Side-chain replacements in a nanobody designed against a DUF2007 domain-containing protein

The target is a DUF2007 domain-containing protein from Gammaproteobacteria: MKLVYTHESKILVDSVRLLLEENGISTTLRNEFSSSAVGELSPIDTWPEVWVDEHSYLRATKVIDAMNSQIEERAWRCSGCGEENEATFEICWNCLKERVE

The starting nanobody, numbered straight along its chain, is: QVQLVESGGGSVQAGGSLRLSCAASGVTIINYNMGWFRQAPGKQREFVAAILAFYGNTYYADSVKGRFTITRDNAKNTMYLQMDSLKPEDTAVYYCNANRRDADGERYNYWGQGTQVTVSS

Modelled complex:
């Protein structure tokens, strides 16, 4: 098995695991219980981790790379009404027109 | 097959609270931008709140900011809208929406059937 994703946020790690599973990639979660006994956030070496079988590794990294590319896109302006919208949202918040490339 | 089913609507006095639910099937909601929109009689459907795919950043219309809270429960595949300090102008049919673009650039846009919220003065 190979590590494909880790982050201090359990929510983000769980999101990536669910994304991979939706794309037909089986995952194993490690360190999911590594928070401190007093509830403080843990050091980097105890972060939750998503692991995949070696045969799925390349596919998994491509799915994660596509996710990261979409998150880092710039905000867009609606062609119908001019409203600026968040990069990942695919309909305009103001007029409901679908985003155009 | 994708379905978004809203529930939790009803009638309440001004100043009251309601919690709307949007139960999703056929999609995994963590992977979608999720939103609440509303439509009063004779008006256009308008934005209420959104929670973005993955990181879950939230956004609110100015008219509801501080009174409404959008959340999601990924384990139940359900989005919620907690509505506090309700006003008569919040009376509308509330719709949930799921939208995203996949790795190949294909766009998806799904709507629920709506749930009625009525706020009496």
């Amino acid at each position: 098995m190979k590590l494909v994703y880790t982050h201090e946020s359990k929510i983000l790690v769980d999101s990536v695991r669910l994304l991979l599973e939706e794309n037909g990639i089986s995952t194993t979660l490690r360190n999911e219980f590594s928070s401190s006994a007093v509830g403080e956030l843990s050091p980097i070496d105890t972060w939750p981790e998503v692991w995949v079988d070696e045969h799925s590794y390349l596919r998994a990294t491509k799915v994660i790379d596509a996710m990261n590319s979409q998150i880092e896109e710039r905000a867009w302006r609606c062609s119908g009404c001019g409203e600026e919208n968040e990069a990942t949202f695919e309909i305009c918040w103001n007029c409901l027109k679908e985003r155009v490339e | 097959q994708v379905q978004l089913v809203e529930s939790g609507g009803g009638s309440v006095q001004a100043g009251g609270s309601l919690r709307l639910s949007c139960a999703a099937s056929g999609v995994t909601i963590i992977n979608y931008n999720m939103g609440w929109f509303r439509q009063a009689p004779g008006k256009q459907r308008e934005f209420v709140a959104a929670i973005l795919a993955f990181y879950g950043n939230t956004y609110y219309a100015d008219s509801v900011k501080g009174r409404f809270t959008i959340t999601r429960d990924n384990a139940k595949n359900t989005m919620y809208l907690q509505m506090d300090s309700l006003k008569p102008e919040d009376t509308a049919v509330y719709y949930c929406n799921a939208n995203r673009r996949d790795a190949d650039g294909e766009r998806y846009n799904y709507w629920g059937q709506g749930t009625q919220v009525t706020v009496s003065s």

All the structures and effects on binding that follow are computed by a model, and none is measured.

Trial 1. We begin with the starting design as the current lead and make the replacement T28->V in CDR1. The threonine rests against L18, on a helix of the target. The replacement is predicted to be deleterious, and the variant has no reliable binding pose. Valine is close to threonine in size and shape and would seem a reasonable neighbor for a leucine, so the contacts leave this result unexplained. We keep T28.

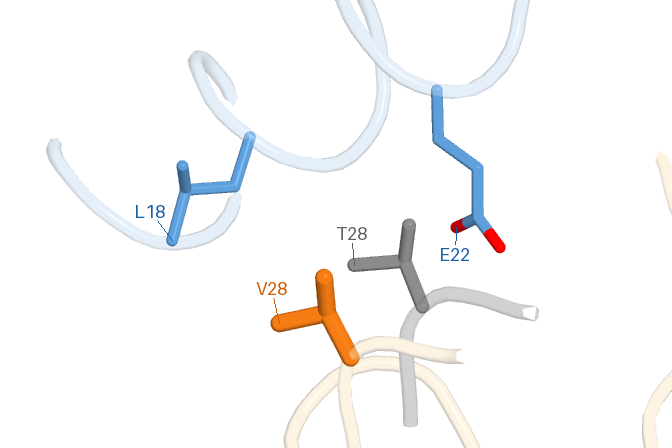
T28->V beside the target's L18 and E22, with the old side chain in gray, the new one in orange and target residues in blue. These views use one predicted model apiece and draw its polar contacts as dashes; the text goes by what most predictions agree on, which may be fewer bonds.

Trial 2. Next comes R101->G in CDR3. This arginine forms salt bridges with the target's E73, E90 and E101, and its backbone hydrogen bonds to the target's Q70, although it also sits near a like charge, the target's R99. The prediction is that the replacement is deleterious, and the model can no longer place the nanobody with confidence. Glycine removes the positive charge and loosens the backbone, which probably costs the loop its hold on this acidic patch. The arginine stays.

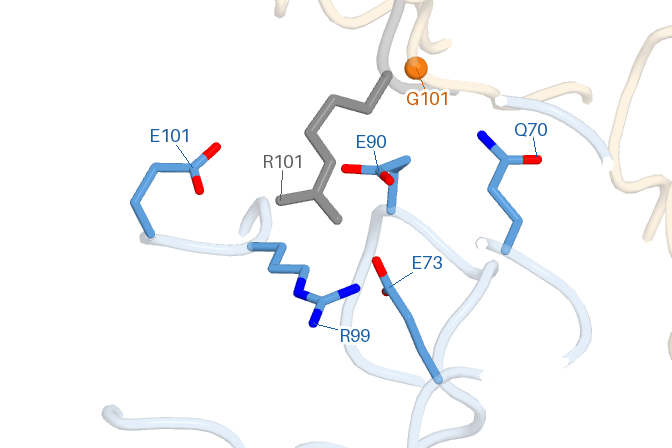
R101->G with the target's Q70, E73, E90, R99 and E101.

Trial 3. Here we change neighboring residues of CDR3 together, N99->E and R100->K. The asparagine lies against the target's E90 and hydrogen bonds to its backbone, while the arginine only grazes that glutamate. The pair is predicted to be deleterious, and no dependable pose emerges. A longer, negatively charged side chain next to E90 is a plausible cause, but we cannot separate its effect from that of the lysine. Neither replacement is kept.

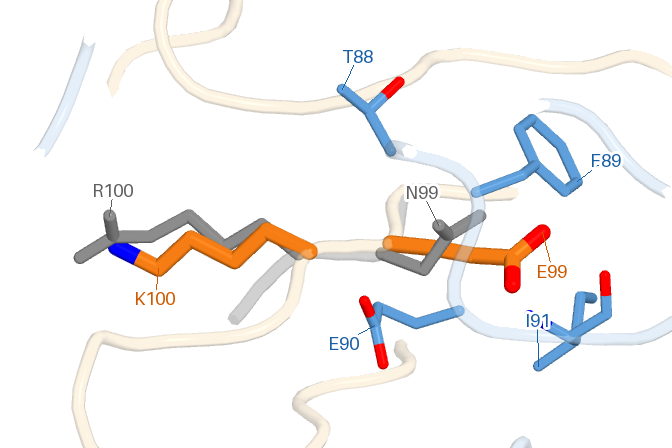
N99->E and R100->K, with the variant laid onto the earlier design's pose, beside the target's T88, F89, E90 and I91.

Trial 4. We return to CDR1 for N33->W. The asparagine hydrogen bonds to both the side chain and the backbone of the target's T88, and it fits against T88 and F89 in the same loop. Tryptophan here is predicted to be deleterious, leaving the position of the nanobody uncertain. The likely difficulty is space, since the target's loop comes close and may not accommodate so large a ring system. The current lead is still the starting design.

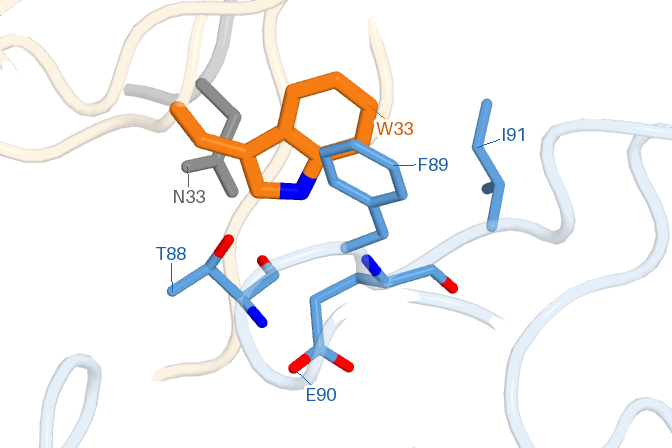
N33->W next to the target's T88, F89, E90 and I91.

Trial 5. Now we combine N31->L in CDR1 with N109->L in CDR3. On the target's helix, the binder's N31 touches L19 and hydrogen bonds to E22. At another part of the interface, the binder's N109 leans on the target's I91. Together the replacements are predicted to be strongly beneficial. L31 spreads across the target's S15, L18 and L19, and L109 keeps I91 while reaching the target's E98. The hydrogen bond to E22 goes, as do the contact of the binder's I30 with S15 and the salt bridges from its R101 and R107 to the target's E101. Placing nonpolar side chains against nonpolar surfaces seems to outweigh those losses, though we cannot say how much each leucine contributes. This variant becomes the current lead.

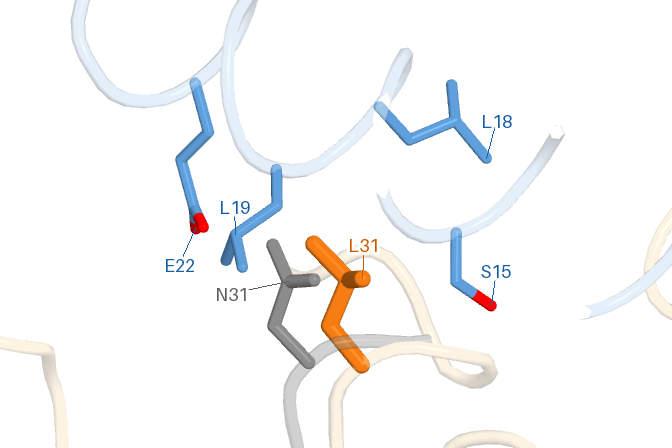
N31->L facing the target's S15, L18, L19 and E22.

Trial 6. On that background we try I30->S in CDR1 along with L109->D in CDR3. In the current lead, I30 touches the target's I11, and L109 lies against the target's I91 and E98. This combination is predicted to be deleterious. The serine merely brushes the target's S15 and L18, the aspartate keeps I91 but loses E98, and the binder's F37 also parts from I91. Both replacements give up nonpolar surface, and the aspartate brings a negative charge toward a glutamate, so either could be responsible. We retain I30 and L109.

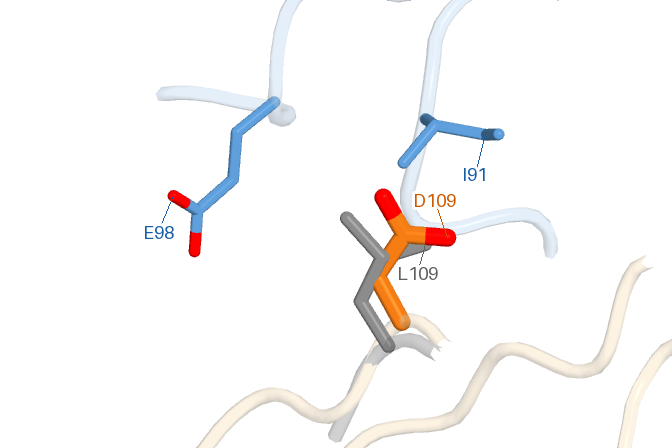
L109->D with the target's I91 and E98.

Trial 7. The replacement N99->Q keeps the amide of this CDR3 residue and lengthens it by a methylene group. The asparagine currently sits against the target's F89 and E90, with a hydrogen bond to the E90 backbone. Glutamine is predicted to be deleterious. It preserves the hydrogen bond and the contact with E90 but no longer touches F89, and farther along the loop a salt bridge between the binder's D104 and the target's K62 disappears. This suggests that length matters here, with the longer side chain making its hydrogen bond at some cost to the fit. N99 remains.

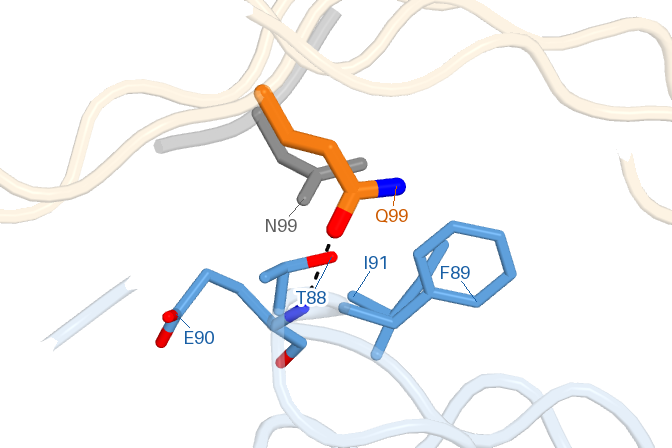
N99->Q alongside the target's T88, F89, E90 and I91.

Trial 8. We make the same extension at the base of CDR3, N97->Q, where the asparagine has only faint contact with the target's F89 and I91. The effect is predicted to be neutral. Glutamine settles against I91, while the binder's A103 loses touch with the target's V63. The gain and the loss may offset each other, or the position may simply tolerate either amide. The current lead keeps N97.

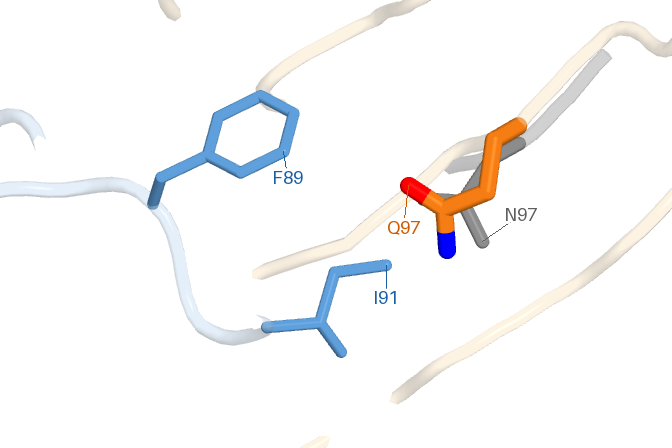
N97->Q near the target's F89 and I91.

Trial 9. Turning to CDR2, we test F54->L. The phenylalanine ring lies among S15, M67 and I71, all on the target's helices. The replacement is predicted to be strongly deleterious. Leucine still reaches M67 and I71 but falls short of S15. The binder's I30 picks up a contact with S15, and the salt bridge from its D104 to the target's K62 is lost. Being nonpolar is apparently not enough here, and the broad, flat ring probably fills the space between the helices better than a smaller, branched side chain. We stay with F54.

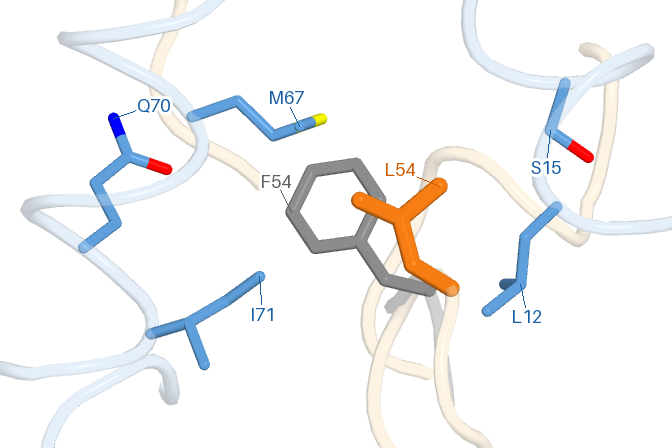
F54->L among the target's L12, S15, M67, Q70 and I71.

Trial 10. We revisit CDR1 with T28->I. In the current lead, the threonine makes only glancing contact with the target's L18. Isoleucine is predicted to be neutral. It makes fuller contact with L18, yet this brings no clear advantage, perhaps because the site is peripheral. The result also cautions us against reading the valine of trial 1, tested on a different background, as a need for threonine's hydroxyl group. T28 is retained.

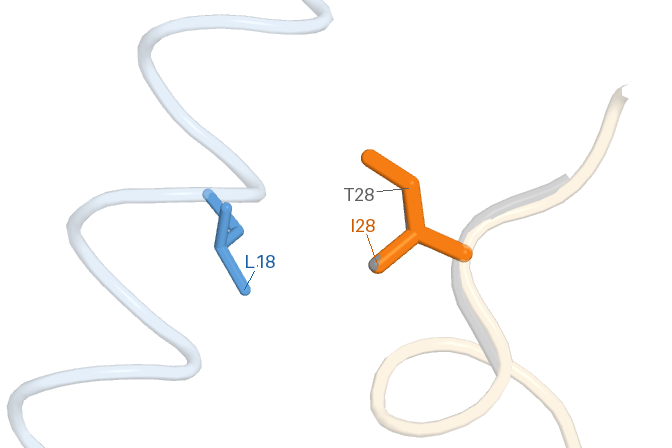
T28->I beside the target's L18.

Trial 11. The next replacement is N99->V, at the CDR3 asparagine that touches the target's F89 and E90 and hydrogen bonds to the E90 backbone. The model predicts it to be strongly deleterious and finds no convincing pose. Valine has no side-chain group that can hydrogen bond, and it branches close to the main chain. Either feature could make it a poor partner for the exposed backbone of the target's loop. The current lead is unchanged.

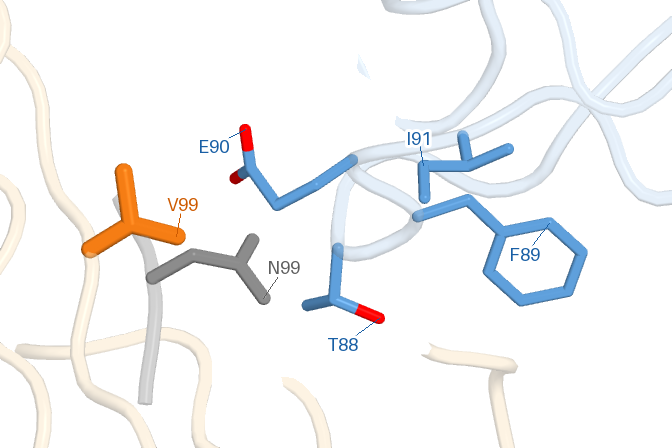
N99->V with the target's T88, F89, E90 and I91.

Trial 12. With L31->F we enlarge the CDR1 residue that covers the target's S15, L18 and L19. This is predicted to be deleterious. The ring keeps L18 and L19 but trades S15 for the target's E22. The binder's R100 loses its salt bridge to that same E22, and its D104 and Y59 lose their respective contacts with the target's K62 and E86. The bulkier side chain may crowd E22 and shift the nanobody enough to disturb distant contacts. Leucine appears to suit this stretch of helix better, and we keep it.

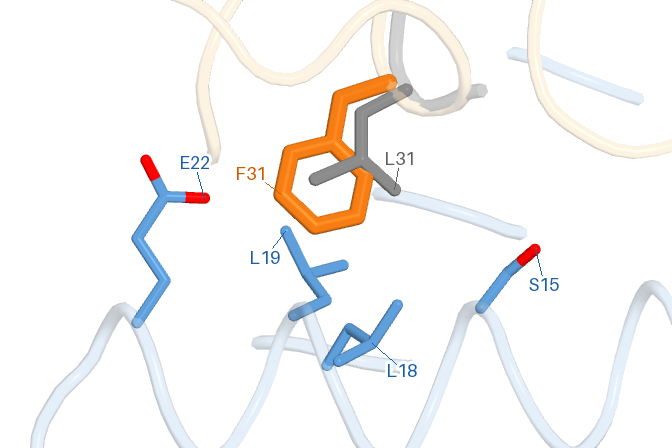
L31->F against the target's S15, L18, L19 and E22.

Trial 13. In CDR3 we now make A103->H. The alanine's methyl group touches V63, on one of the target's helices. The replacement is predicted to be beneficial. Histidine touches the same valine and gains no new partner, so the contacts alone do not account for the improvement. One possibility is that its ring covers more of V63 while staying polar enough to face solvent. We carry H103 forward in the current lead.

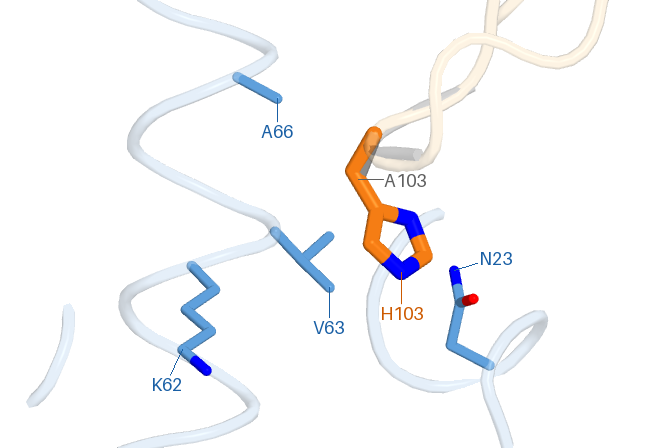
A103->H near the target's N23, K62, V63 and A66.

Trial 14. We put an aromatic residue into CDR3 with N99->Y. As before, the asparagine nestles against the target's F89 and E90 and hydrogen bonds to the backbone of E90. Tyrosine is predicted to be strongly deleterious, and the complex has no trustworthy pose. Its ring is probably too large for the site, and its hydroxyl lies too far out to stand in for the short amide. We keep the asparagine.

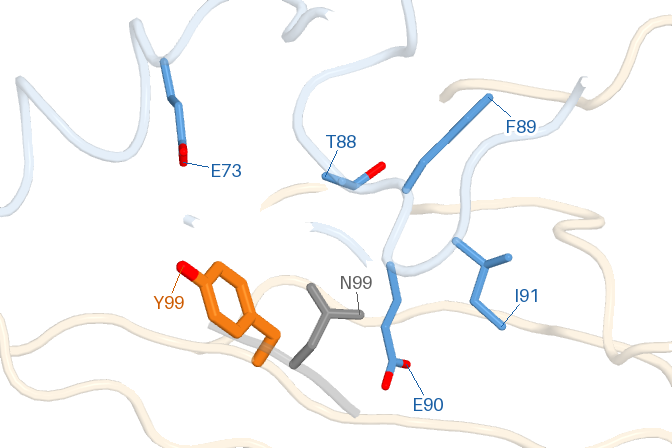
N99->Y with the target's E73, T88, F89, E90 and I91.

Trial 15. Next is N33->G in CDR1. The asparagine still hydrogen bonds to the side chain and backbone of the target's T88 and presses on T88 and F89. Removing its side chain is predicted to be strongly beneficial. Glycine scarcely touches either residue, but contacts appear around it, joining the binder's T28, I30 and L52 to the target's L18, S15 and E86, respectively. In exchange, the binder's L31, R107 and W111 give up contacts with the target's L18, E90 and I91. Taken with the tryptophan of trial 4, this suggests that room at position 33 is worth more than the hydrogen bonds, perhaps because it lets the surfaces settle into a better fit. G33 joins the current lead.

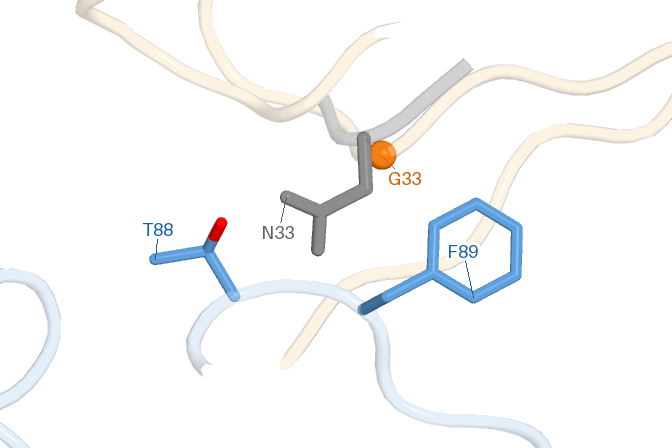
N33->G opposite the target's T88 and F89.

Trial 16. We try T28->Y in CDR1, where the threonine once again rests on the target's L18. The predicted effect is neutral. Tyrosine touches the same leucine and finds no further partner. As with isoleucine, the extra bulk is tolerated without a clear return, which is consistent with a position at the edge of the interface. We leave T28 in place.

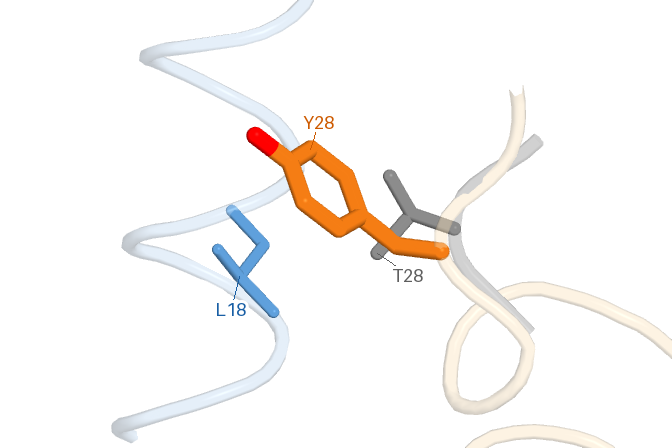
T28->Y next to the target's L18.

Trial 17. Here we pair F54->S in CDR2 with H103->Y in CDR3. The phenylalanine now touches the target's S15, M67, I71 and T88, and the histidine lies on the target's V63. The pair is predicted to be strongly deleterious. Serine hydrogen bonds to S15 but loses the ring's packing. Tyrosine keeps V63 and adds the target's N23, and the backbone of the binder's D102 gains a hydrogen bond to the target's Q70. Given trial 9, the missing phenylalanine is the likelier cause, although the tyrosine is not tested alone and its effect is unknown. Neither replacement is carried forward.

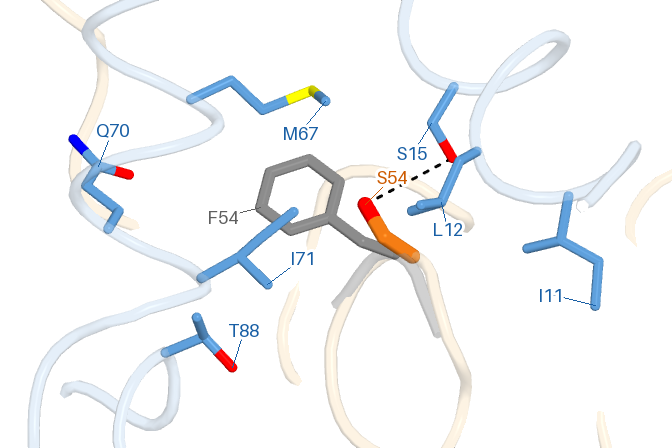
F54->S among the target's I11, L12, S15, M67, Q70, I71 and T88.

Trial 18. The replacement N99->D keeps the shape of this CDR3 side chain and adds a negative charge. In the current lead, the asparagine touches the target's F89, E90 and I91 and hydrogen bonds to the E90 backbone. Aspartate is predicted to be strongly deleterious. It still touches F89 and E90, and it hydrogen bonds to the backbones of both E90 and I91. Elsewhere, the binder's A53 and R107 gain contacts with the target's T88 and E90, while its I30, F37 and R101 lose packing against the target's S15, F89 and Q70. The likely cost is a partly buried negative charge beside E90, which added hydrogen bonds do not repay. N99 stays.

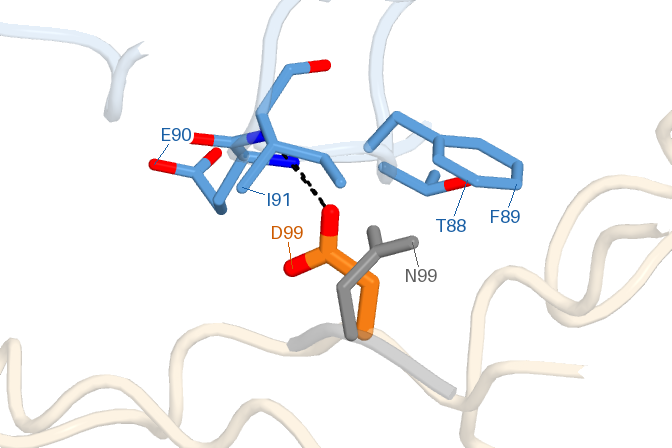
N99->D beside the target's T88, F89, E90 and I91.

The best design overall is the one from trial 15, carrying N31->L, N33->G, A103->H and N109->L. It is predicted to bind far better than the starting nanobody, and its interface is modelled with confidence.

Its sequence is: QVQLVESGGGSVQAGGSLRLSCAASGVTIILYGMGWFRQAPGKQREFVAAILAFYGNTYYADSVKGRFTITRDNAKNTMYLQMDSLKPEDTAVYYCNANRRDHDGERYLYWGQGTQVTVSS

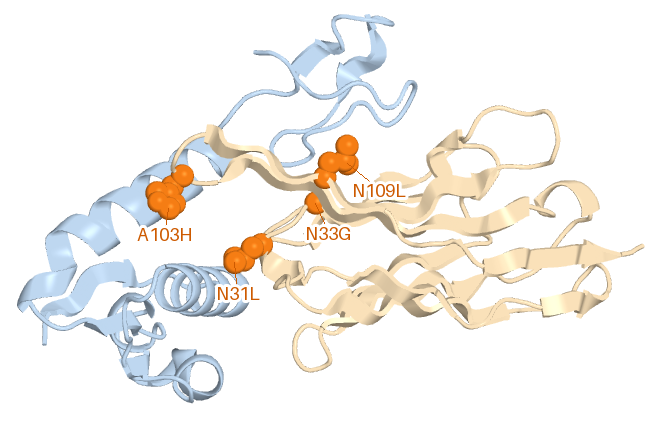
The final complex, with the target in pale blue, the binder in pale orange and the side chains that differ from the start as orange spheres.

So what does this target want from a binder? On its helices, the predictions favor well-fitted, mostly nonpolar side chains. The binder's F54 spans the target's S15, M67 and I71, and neither design that shrinks it holds up. At binder position 31, facing S15 and L19, leucine is preferred to phenylalanine, and at position 103, facing V63, histidine is preferred to alanine. Position 28 offers no predicted gain from extra bulk.

Along the target's loop from E86 to E98, the predictions favor a close fit, with glycine at binder position 33 and a short, neutral asparagine at position 99 to meet the backbone of E90. Leucine at position 109 lies against the target's I91, though its benefit is seen only together with L31. The binder's F37, F47, A50, L52 and Y59 cover the target's F89 and W93 in the model, but no trial replaces them. For the acidic patch around the target's E73 and E90, the predictions favor keeping the binder's R101.

They argue against bulk at binder position 33, against a change of size or polarity at position 99, and against negative charge next to the target's E90. Throughout, a good fit of shape and charge appears to matter more to predicted binding than an extra hydrogen bond.